# Antibody Fv designs against leucine-rich repeat-containing protein 7

Target, leucine-rich repeat-containing protein 7: MSSKRSLLVRLVPCRCLRGEEETVTSLDYSHCSLEQVPKEIFSFEKTLEELYLDANQIEELPKQLFNCQLLHRLSLPDNDLSVLPPAIANLVNLRGFDVA

Starting Fv, numbered sequentially along each chain: VH: EVQLEESGPELVKPGASVKISCKASGYTFTSYLMNWLRQKPGQGLEWIGWVYGSFPIYNEKFKDKATLTADTSSSIVYMHLSSLTSDDNAVYFCTRGSSHKDGEYWGEGTLLTVSS VL: DILMTQTPLSLPVSLGDQASISCRSSQSLLTGSGYSDLEWYLQKPGQSPTLLIYKASNRLSGVPDRFSGSGSGTDFTLKISRVEAEDLGVYYCFQSYEFPYTFGAGTKLEVK

Predicted complex (target, then binder):
Amino acid sequence: MSSKRSLLVRLVPCRCLRGEEETVTSLDYSHCSLEQVPKEIFSFEKTLEELYLDANQIEELPKQLFNCQLLHRLSLPDNDLSVLPPAIANLVNLRGFDVA
Amino acid sequence: EVQLEESGPELVKPGASVKISCKASGYTFTSYLMNWLRQKPGQGLEWIGWVYGSFPIYNEKFKDKATLTADTSSSIVYMHLSSLTSDDNAVYFCTRGSSHKDGEYWGEGTLLTVSS
Amino acid sequence: DILMTQTPLSLPVSLGDQASISCRSSQSLLTGSGYSDLEWYLQKPGQSPTLLIYKASNRLSGVPDRFSGSGSGTDFTLKISRVEAEDLGVYYCFQSYEFPYTFGAGTKLEVK
């Protein structure tokens, strides 16, 4: 499993500084007043294993999120979601999921 | 006020199936997970799975035993249990998924008795 | 599956005593966000379980401050600073870190 090396995201608050990390496996955007899933995470679709989006105002999940096939933890409590796209079935490694 | 109303107790014969319901009120149904658990007599708790809207996730142990569905227009979650044996004797609980600020709510439980 | 081991299984106390309940997981529950996916529940006789503590240490609104949770990773503790009669029942730890979600076997808090 590719979690041998977990790289911390370089944070300017609520932003990922792409290009300074060799491998990004975990991203935490909790409490970032987001209305949408940040598009920069899709640059990590081949390596991302954990995504935390707790406590934002996200209303829908983009289909590109479900191309992150290594994703095994997805946290979305305290958002404005009411439906999951059918593409969530693509997350075959999903082992932890929270939504509210 | 959030309420989870489970269907009443069930007495069934071995080999039968049963469908247990959990009617939710007092909140936006599609915004929360609904979990199902069981508790065998004198024992602890086991997680069966959850449903979010109409999308289910199962504990692998129960994948051939339980089927979780929802009627989102009426805010009812269903659990269908098949091929029942005395090993399925338990109280079955529905519970609204965790929300840190909104708390967690449990149904009163549905007693299932499988007897010959 | 993550095994949740509670000790003790039975904890007799006098009212007014401090009580301490341990929970150990077979794998770390520490998330990449720095919290642990560990909850504590109380089930009183004849009732459904009720949530007391989430993310190892956060009391749910309405839970008395005599309840406190601590620990991270694999070792967790629930403490009750002064046991009251309404606190009697079975306490469960629960992990929501990884499917299948699993409970400890329970700790029965009862009067000596």

Every structure and binding effect here was predicted by computer rather than measured.

## The heavy-chain loops and their light-chain partners

The first design swapped VH Tyr52 to His and VL Tyr101 to Leu. Tyr52 had hydrogen-bonded to the backbone of target Leu81 and packed against target Ser82, Leu84 and Val99, while Tyr101 had bonded to the backbone of target Phe97. The design scored far below the starting template, with no reliable pose. Losing the tyrosines' reach and hydroxyls may have mattered, but the swaps could not be separated.

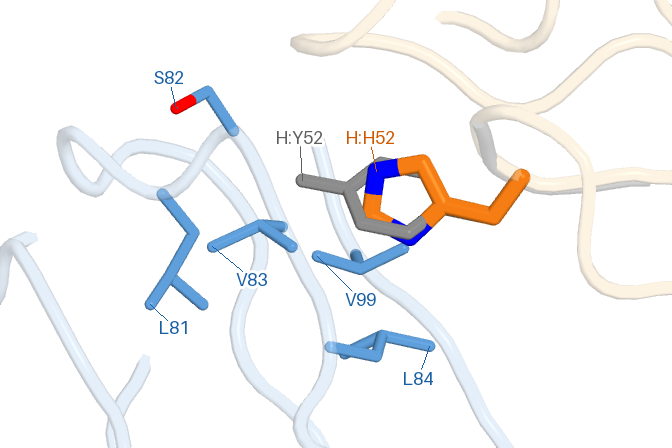
VH Tyr52 to His, overlaid on the template pose near target Leu81, Leu84 and Val99, with the old side chain gray, the new one orange and target residues blue. In every panel, a dashed line is a polar contact in that particular model; the text counts only contacts that most of the models share.

Next came VH Thr30 to Asn, VH Tyr52 to Trp and VL Thr31 to Ile. Besides Tyr52's contacts, this involved Thr30's with target Ser82 and Thr31's with target Tyr52. The calculation strongly disfavored the combination, and its placement was too uncertain to show why.

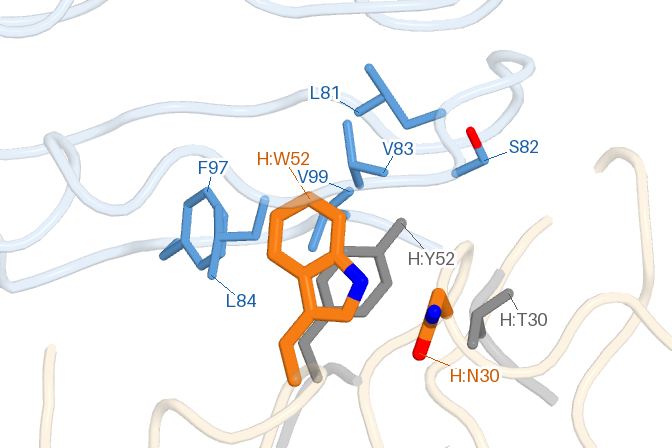
VH Tyr52 to Trp and Thr30 to Asn, with target Leu81, Ser82, Leu84 and Val99.

Another design changed VL Thr31 to Ser, Gly32 to Ser and Phe99 to Leu. Thr31 had rested on target Tyr52, and Gly32's backbone had bonded to target Glu50 and Tyr52. Phe99 had lain against target Leu94 and Arg95, pairing backbones with the latter. This scored far below the template and gave no dependable complex. A side chain replacing glycine could have distorted CDR-L1, and leucine offered less packing surface than phenylalanine.

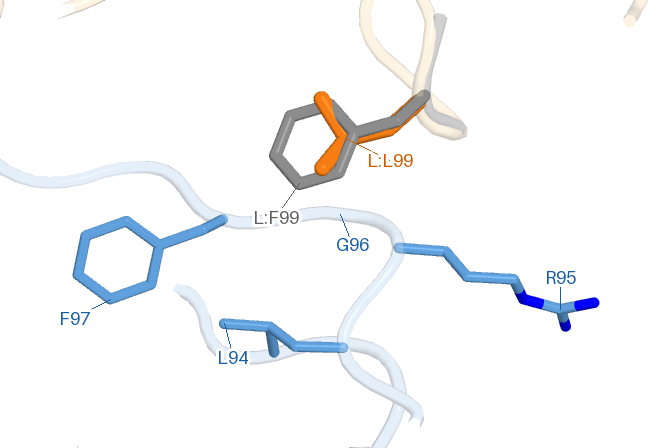
VL Phe99 to Leu, overlaid on the template pose beside target Leu94, Arg95 and Phe97.

VH Thr30 to His was then combined with VL Tyr97 to Arg and VL Tyr101 to Asp. Thr30 had touched target Ser82, and Tyr101 the target Phe97 backbone. Tyr97 had packed against target Arg73 and bonded to it through its own backbone. The design was heavily disfavored, with no trustworthy pose. Repulsion between the new arginine and target Arg73 was one possible cause.

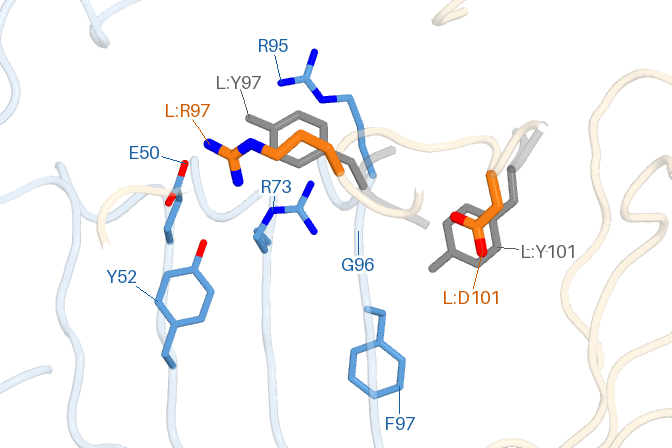
VL Tyr97 to Arg and Tyr101 to Asp, overlaid on the template pose near target Arg73 and Phe97.

The following design swapped VH Ser31 to Gly and VH Tyr52 to Arg. Ser31 had only grazed target Leu81 and Ala100, whereas Tyr52 had spanned target Leu81, Ser82, Leu84 and Val99. The pair scored above the template and replaced it.

Arg52 bonded to the backbones of target Leu81 and Val99 and packed against both residues and Leu84. Its long aliphatic stem and polar tip plausibly suited this mix of greasy side chains and exposed backbone, although Gly31 may have contributed. VH Trp50 gained contact with target Val99, while VH Tyr32 left target Ala100 and VL Tyr101 lost its hydrogen bond.

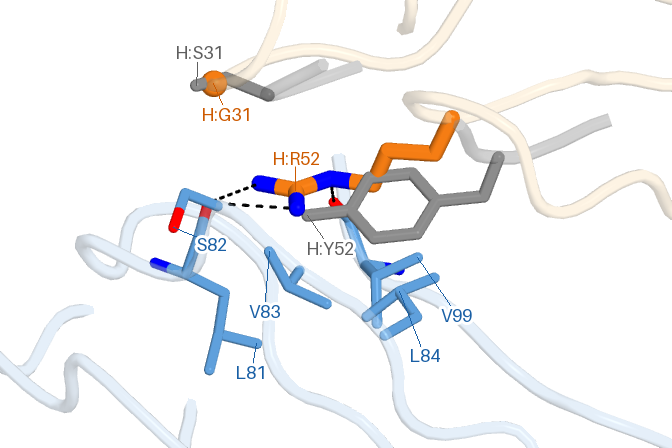
VH Tyr52 to Arg and Ser31 to Gly, with target Leu81, Leu84 and Val99.

## CDR-H2 and the light-chain loops

This template received VH Trp50 to Asn, VL Gly32 to Glu and VL Glu98 to Arg. Trp50 had covered target Leu84, Phe97 and Val99, Gly32 had bonded to target Glu50 and Tyr52, and Glu98 had formed a salt bridge with target Arg95. The result scored far below the template and could not be placed reliably. Both light-chain swaps would have brought like charges together across the interface, a plausible penalty.

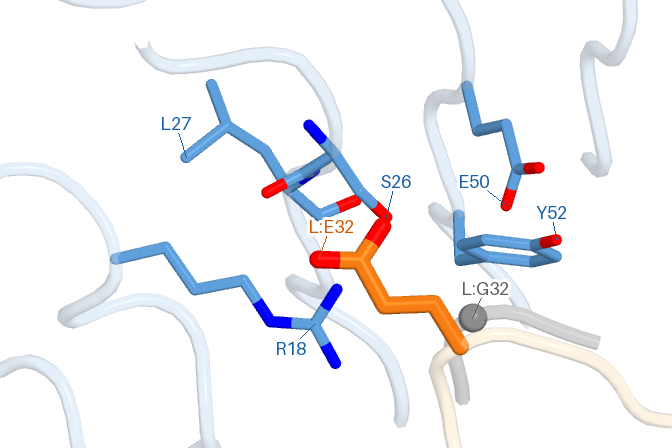
VL Gly32 to Glu, overlaid on the template pose near target Glu50 and Tyr52.

VH Arg52 to Trp was paired with VL Tyr97 to Trp, replacing the residues that met target Leu81, Leu84 and Val99, and target Arg73, respectively. The calculation disfavored this by a wide margin. Without a credible pose, the cause remained unclear.

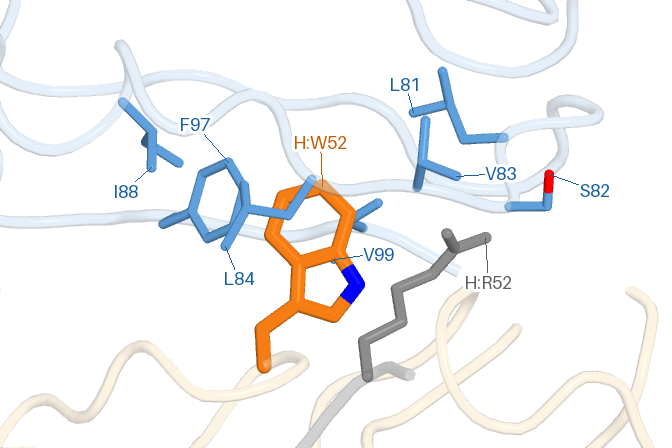
VH Arg52 to Trp, with target Leu81, Leu84, Phe97 and Val99.

Then came VH Phe55 to Asp and VL Glu98 to Trp. Phe55 had sat on target Leu84 and Ile88, and Glu98 had paired with target Arg95. The design scored far lower than the template, and its pose was uncertain. A carboxylate against nonpolar residues and a lost salt bridge could each have been costly.

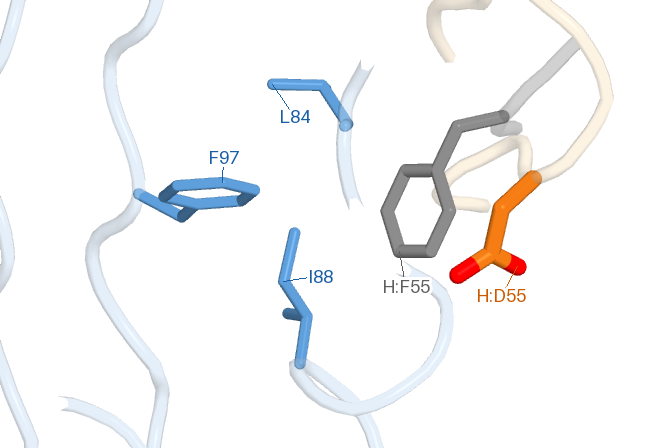
VH Phe55 to Asp, overlaid on the template pose beside target Leu84, Ile88 and Phe97.

VL Phe99 to Asp was tested alone. In this template, the phenylalanine had touched target Phe97 and paired backbones with target Arg95. The swap was strongly disfavored, leaving no convincing pose. Despite the nearby arginine, this site apparently needed nonpolar packing more than a negative charge.

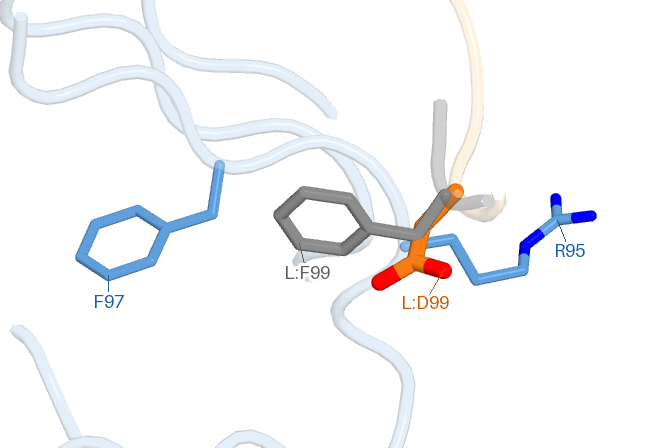
VL Phe99 to Asp, overlaid on the template pose beside target Arg95 and Phe97.

## VH position 52 and the target's charged strands

The next design combined VH Thr30 to Asn, VH Arg52 to Trp and VL Asp37 to Lys. Thr30 had been brushing target Leu81 and Ser82, Arg52 had bonded to the target Leu81 and Val99 backbones, and Asp37 had formed a salt bridge with target Arg73. The calculation favored this design, which became the template.

Asn30 settled against target Ser82, and Trp52 traded the hydrogen bonds for packing across target Leu81, Leu84, Phe97 and Val99. Lys37 found an oppositely charged partner in target Asp98. VH Tyr32 regained target Ala100, while VH Leu33 lost it and VH Trp50 left target Val99. No single swap could be credited. Trp52 had appeared in earlier disfavored designs, once with Asn30, so the surrounding residues seemed to matter.

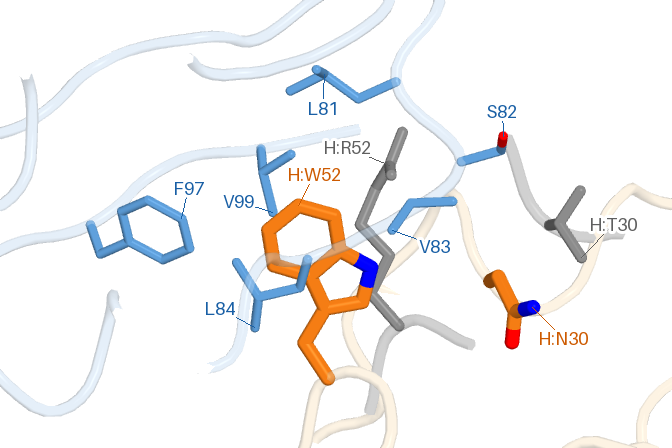
VH Arg52 to Trp and Thr30 to Asn, with target Leu81, Ser82, Leu84, Phe97 and Val99.

VH Trp52 to Tyr then put the original residue back against target Leu81, Leu84, Phe97 and Val99. It scored about level with the template, which was kept. Tyrosine restored the bond to the target Leu81 backbone and packed against target Ser82, Val83, Leu84 and Val99. VL Tyr35 gained a bond to target Ser75, while VL Gly32 lost its bond to target Glu50 and VH Phe55 left target Leu84. These changes appeared to balance, suggesting that tryptophan alone did not explain the preceding gain.

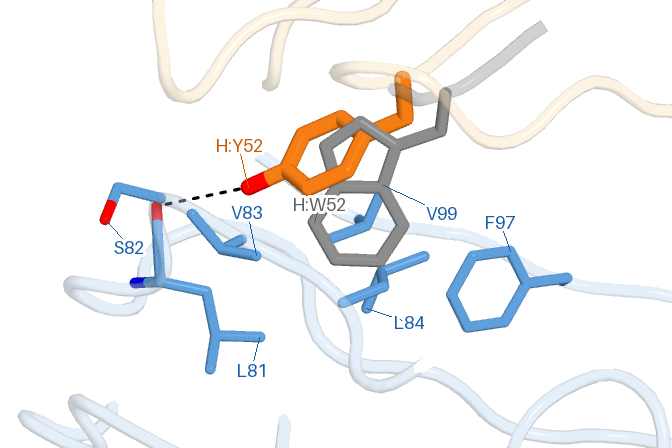
VH Trp52 to Tyr, with target Leu81, Ser82, Val83, Leu84 and Val99.

## CDR-L3 and the target segment around Arg95

VH Leu33 to Phe accompanied VL Glu98 to Ser and VL Phe99 to Tyr. Leu33 had packed against target Phe97 and Val99, Glu98 had paired with target Arg95, and Phe99 had covered target Leu94, Arg95 and Gly96. This scored far below the template, with no secure placement. Serine could not keep the salt bridge, and the larger side chains may have crowded the interface.

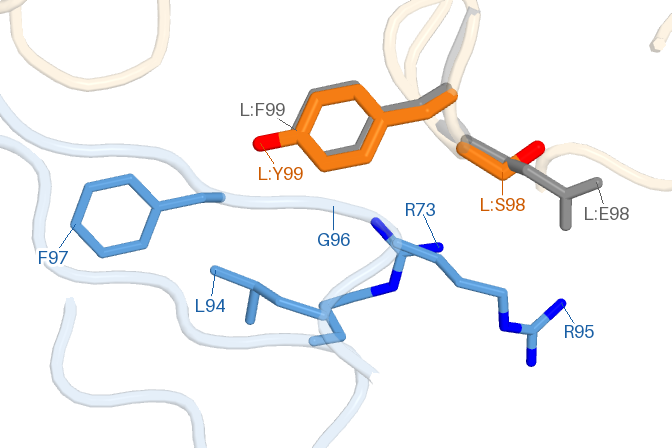
VL Phe99 to Tyr and Glu98 to Ser, overlaid on the template pose near target Leu94, Arg95 and Gly96.

VL Phe99 to Leu, on its own, removed the ring lying along target Leu94, Arg95 and Gly96. It was disfavored by the calculation. Leucine kept the backbone bond and packing with Arg95 but no longer reached Leu94 or Gly96. This milder penalty than aspartate's suggested that nonpolar character helped and the full ring helped more.

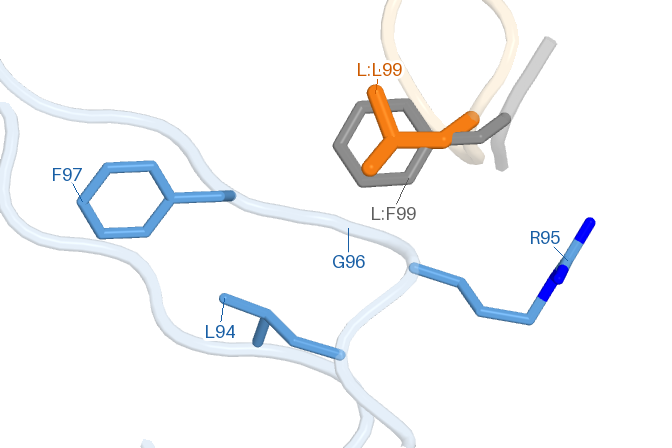
VL Phe99 to Leu, with target Leu94, Arg95, Gly96 and Phe97.

VL Phe99 to Leu was repeated with VL Tyr35 to Arg and VL Tyr101 to Ile. Phe99 had covered the same segment, Tyr35 had bonded to target Asp54, and Tyr101 had skimmed target Gly96 and Phe97. The design scored far below the template and lacked a reliable pose. The added swaps evidently deepened leucine's penalty, though the contacts did not show how.

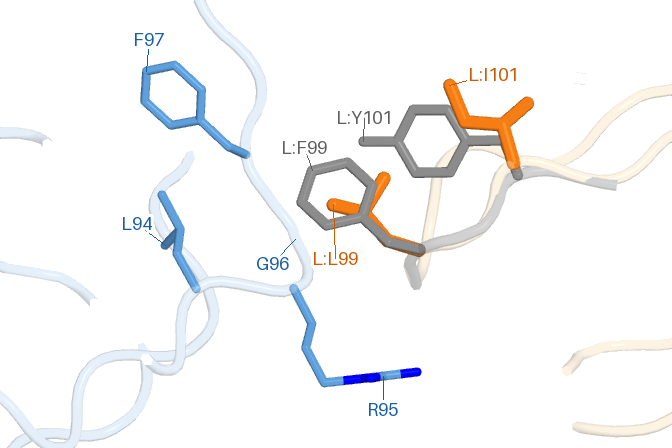
VL Phe99 to Leu and Tyr101 to Ile, with target Leu94, Arg95, Gly96 and Phe97.

## CDR-H2 and the target's nonpolar patch

VH Trp50 to Met replaced an indole that had rested on target Phe97. The calculation strongly favored the swap, and the design became the template.

Methionine itself hardly reached Phe97. However, VH Leu33 now paired backbones with target Val99 and packed against target Asp98, and VH Thr28 met target Ser82. VH Trp52 extended its contacts to target Leu61, Pro85 and Ile88, although VH Phe55 left target Leu84. The slimmer, flexible side chain probably let its neighbors settle closer to the target.

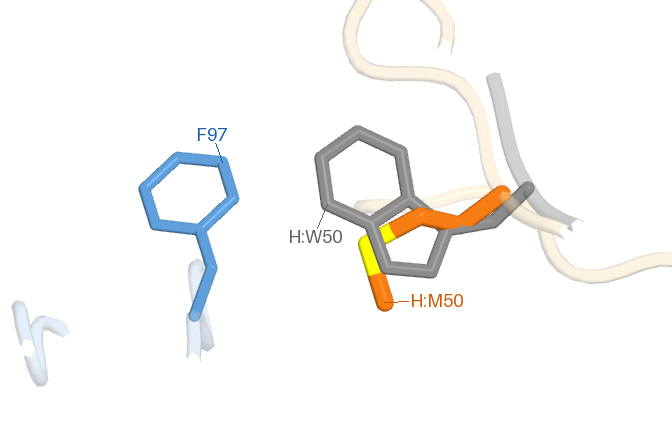
VH Trp50 to Met, with target Phe97.

VH Trp52 to His changed the residue now spanning target Leu61, Leu81, Leu84, Pro85, Ile88, Phe97 and Val99. It scored far below the template. Histidine packed only against Leu84 and was probably too small and polar for this patch.

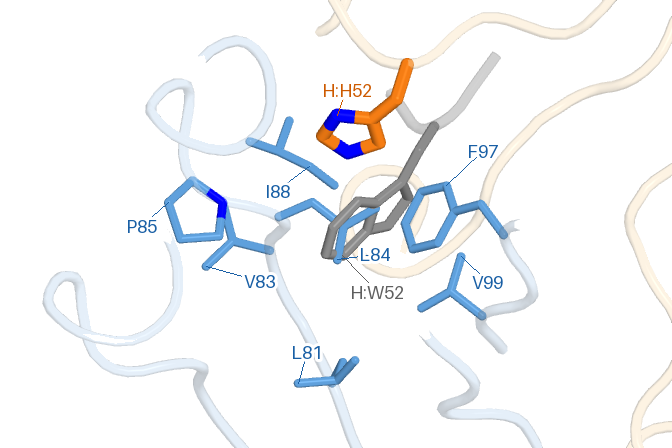
VH Trp52 to His, with target Leu81, Leu84, Pro85, Ile88, Phe97 and Val99.

## What the target wants

The best design carried VH Asn30, Gly31, Met50 and Trp52 with VL Lys37. It scored far above the start, and its interface was predicted with confidence.

Final Fv: VH: EVQLEESGPELVKPGASVKISCKASGYTFNGYLMNWLRQKPGQGLEWIGMVWGSFPIYNEKFKDKATLTADTSSSIVYMHLSSLTSDDNAVYFCTRGSSHKDGEYWGEGTLLTVSS VL: DILMTQTPLSLPVSLGDQASISCRSSQSLLTGSGYSKLEWYLQKPGQSPTLLIYKASNRLSGVPDRFSGSGSGTDFTLKISRVEAEDLGVYYCFQSYEFPYTFGAGTKLEVK

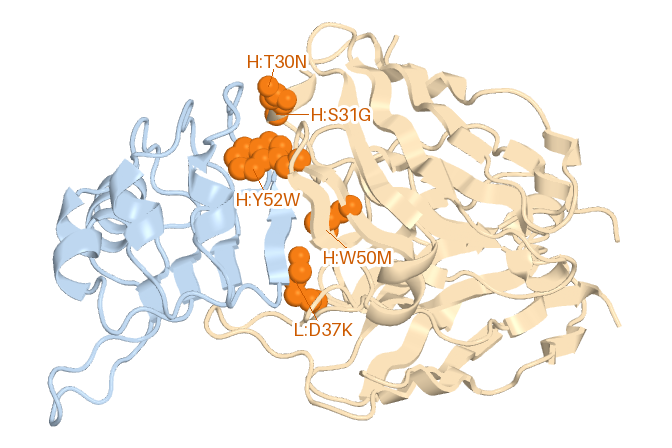
The final complex, with the target pale blue, the binder pale orange and side chains that differ from the start as orange spheres.

The predictions favor a large side chain at VH 52 over the target's Leu81, Leu84 and Val99 patch. Tryptophan and tyrosine were comparable before the Met50 swap, and arginine also served, whereas histidine was disfavored. At VH 50 they favor methionine over tryptophan, apparently making room for VH Leu33 to pair with the target strand. At VL 99 they favor phenylalanine along target Leu94 to Gly96, over leucine and especially aspartate.

Other contacts in the best model were never tested singly. VH Phe55 covered target Ile88 and Ala89, and CDR-H3 hydrogen-bonded to target Asp78. VL Gly32 bonded to target Glu50 and Tyr52, VL Tyr97 met target Arg73, and VL Tyr101 again bonded to target Phe97. VL Lys37, Lys55 and Glu98 formed salt bridges with target Asp98, Asp54 and Arg95, respectively. More tentatively, then, the predictions favor keeping these partners and avoiding like charges face to face, acids on nonpolar patches, and side chains at VL 32.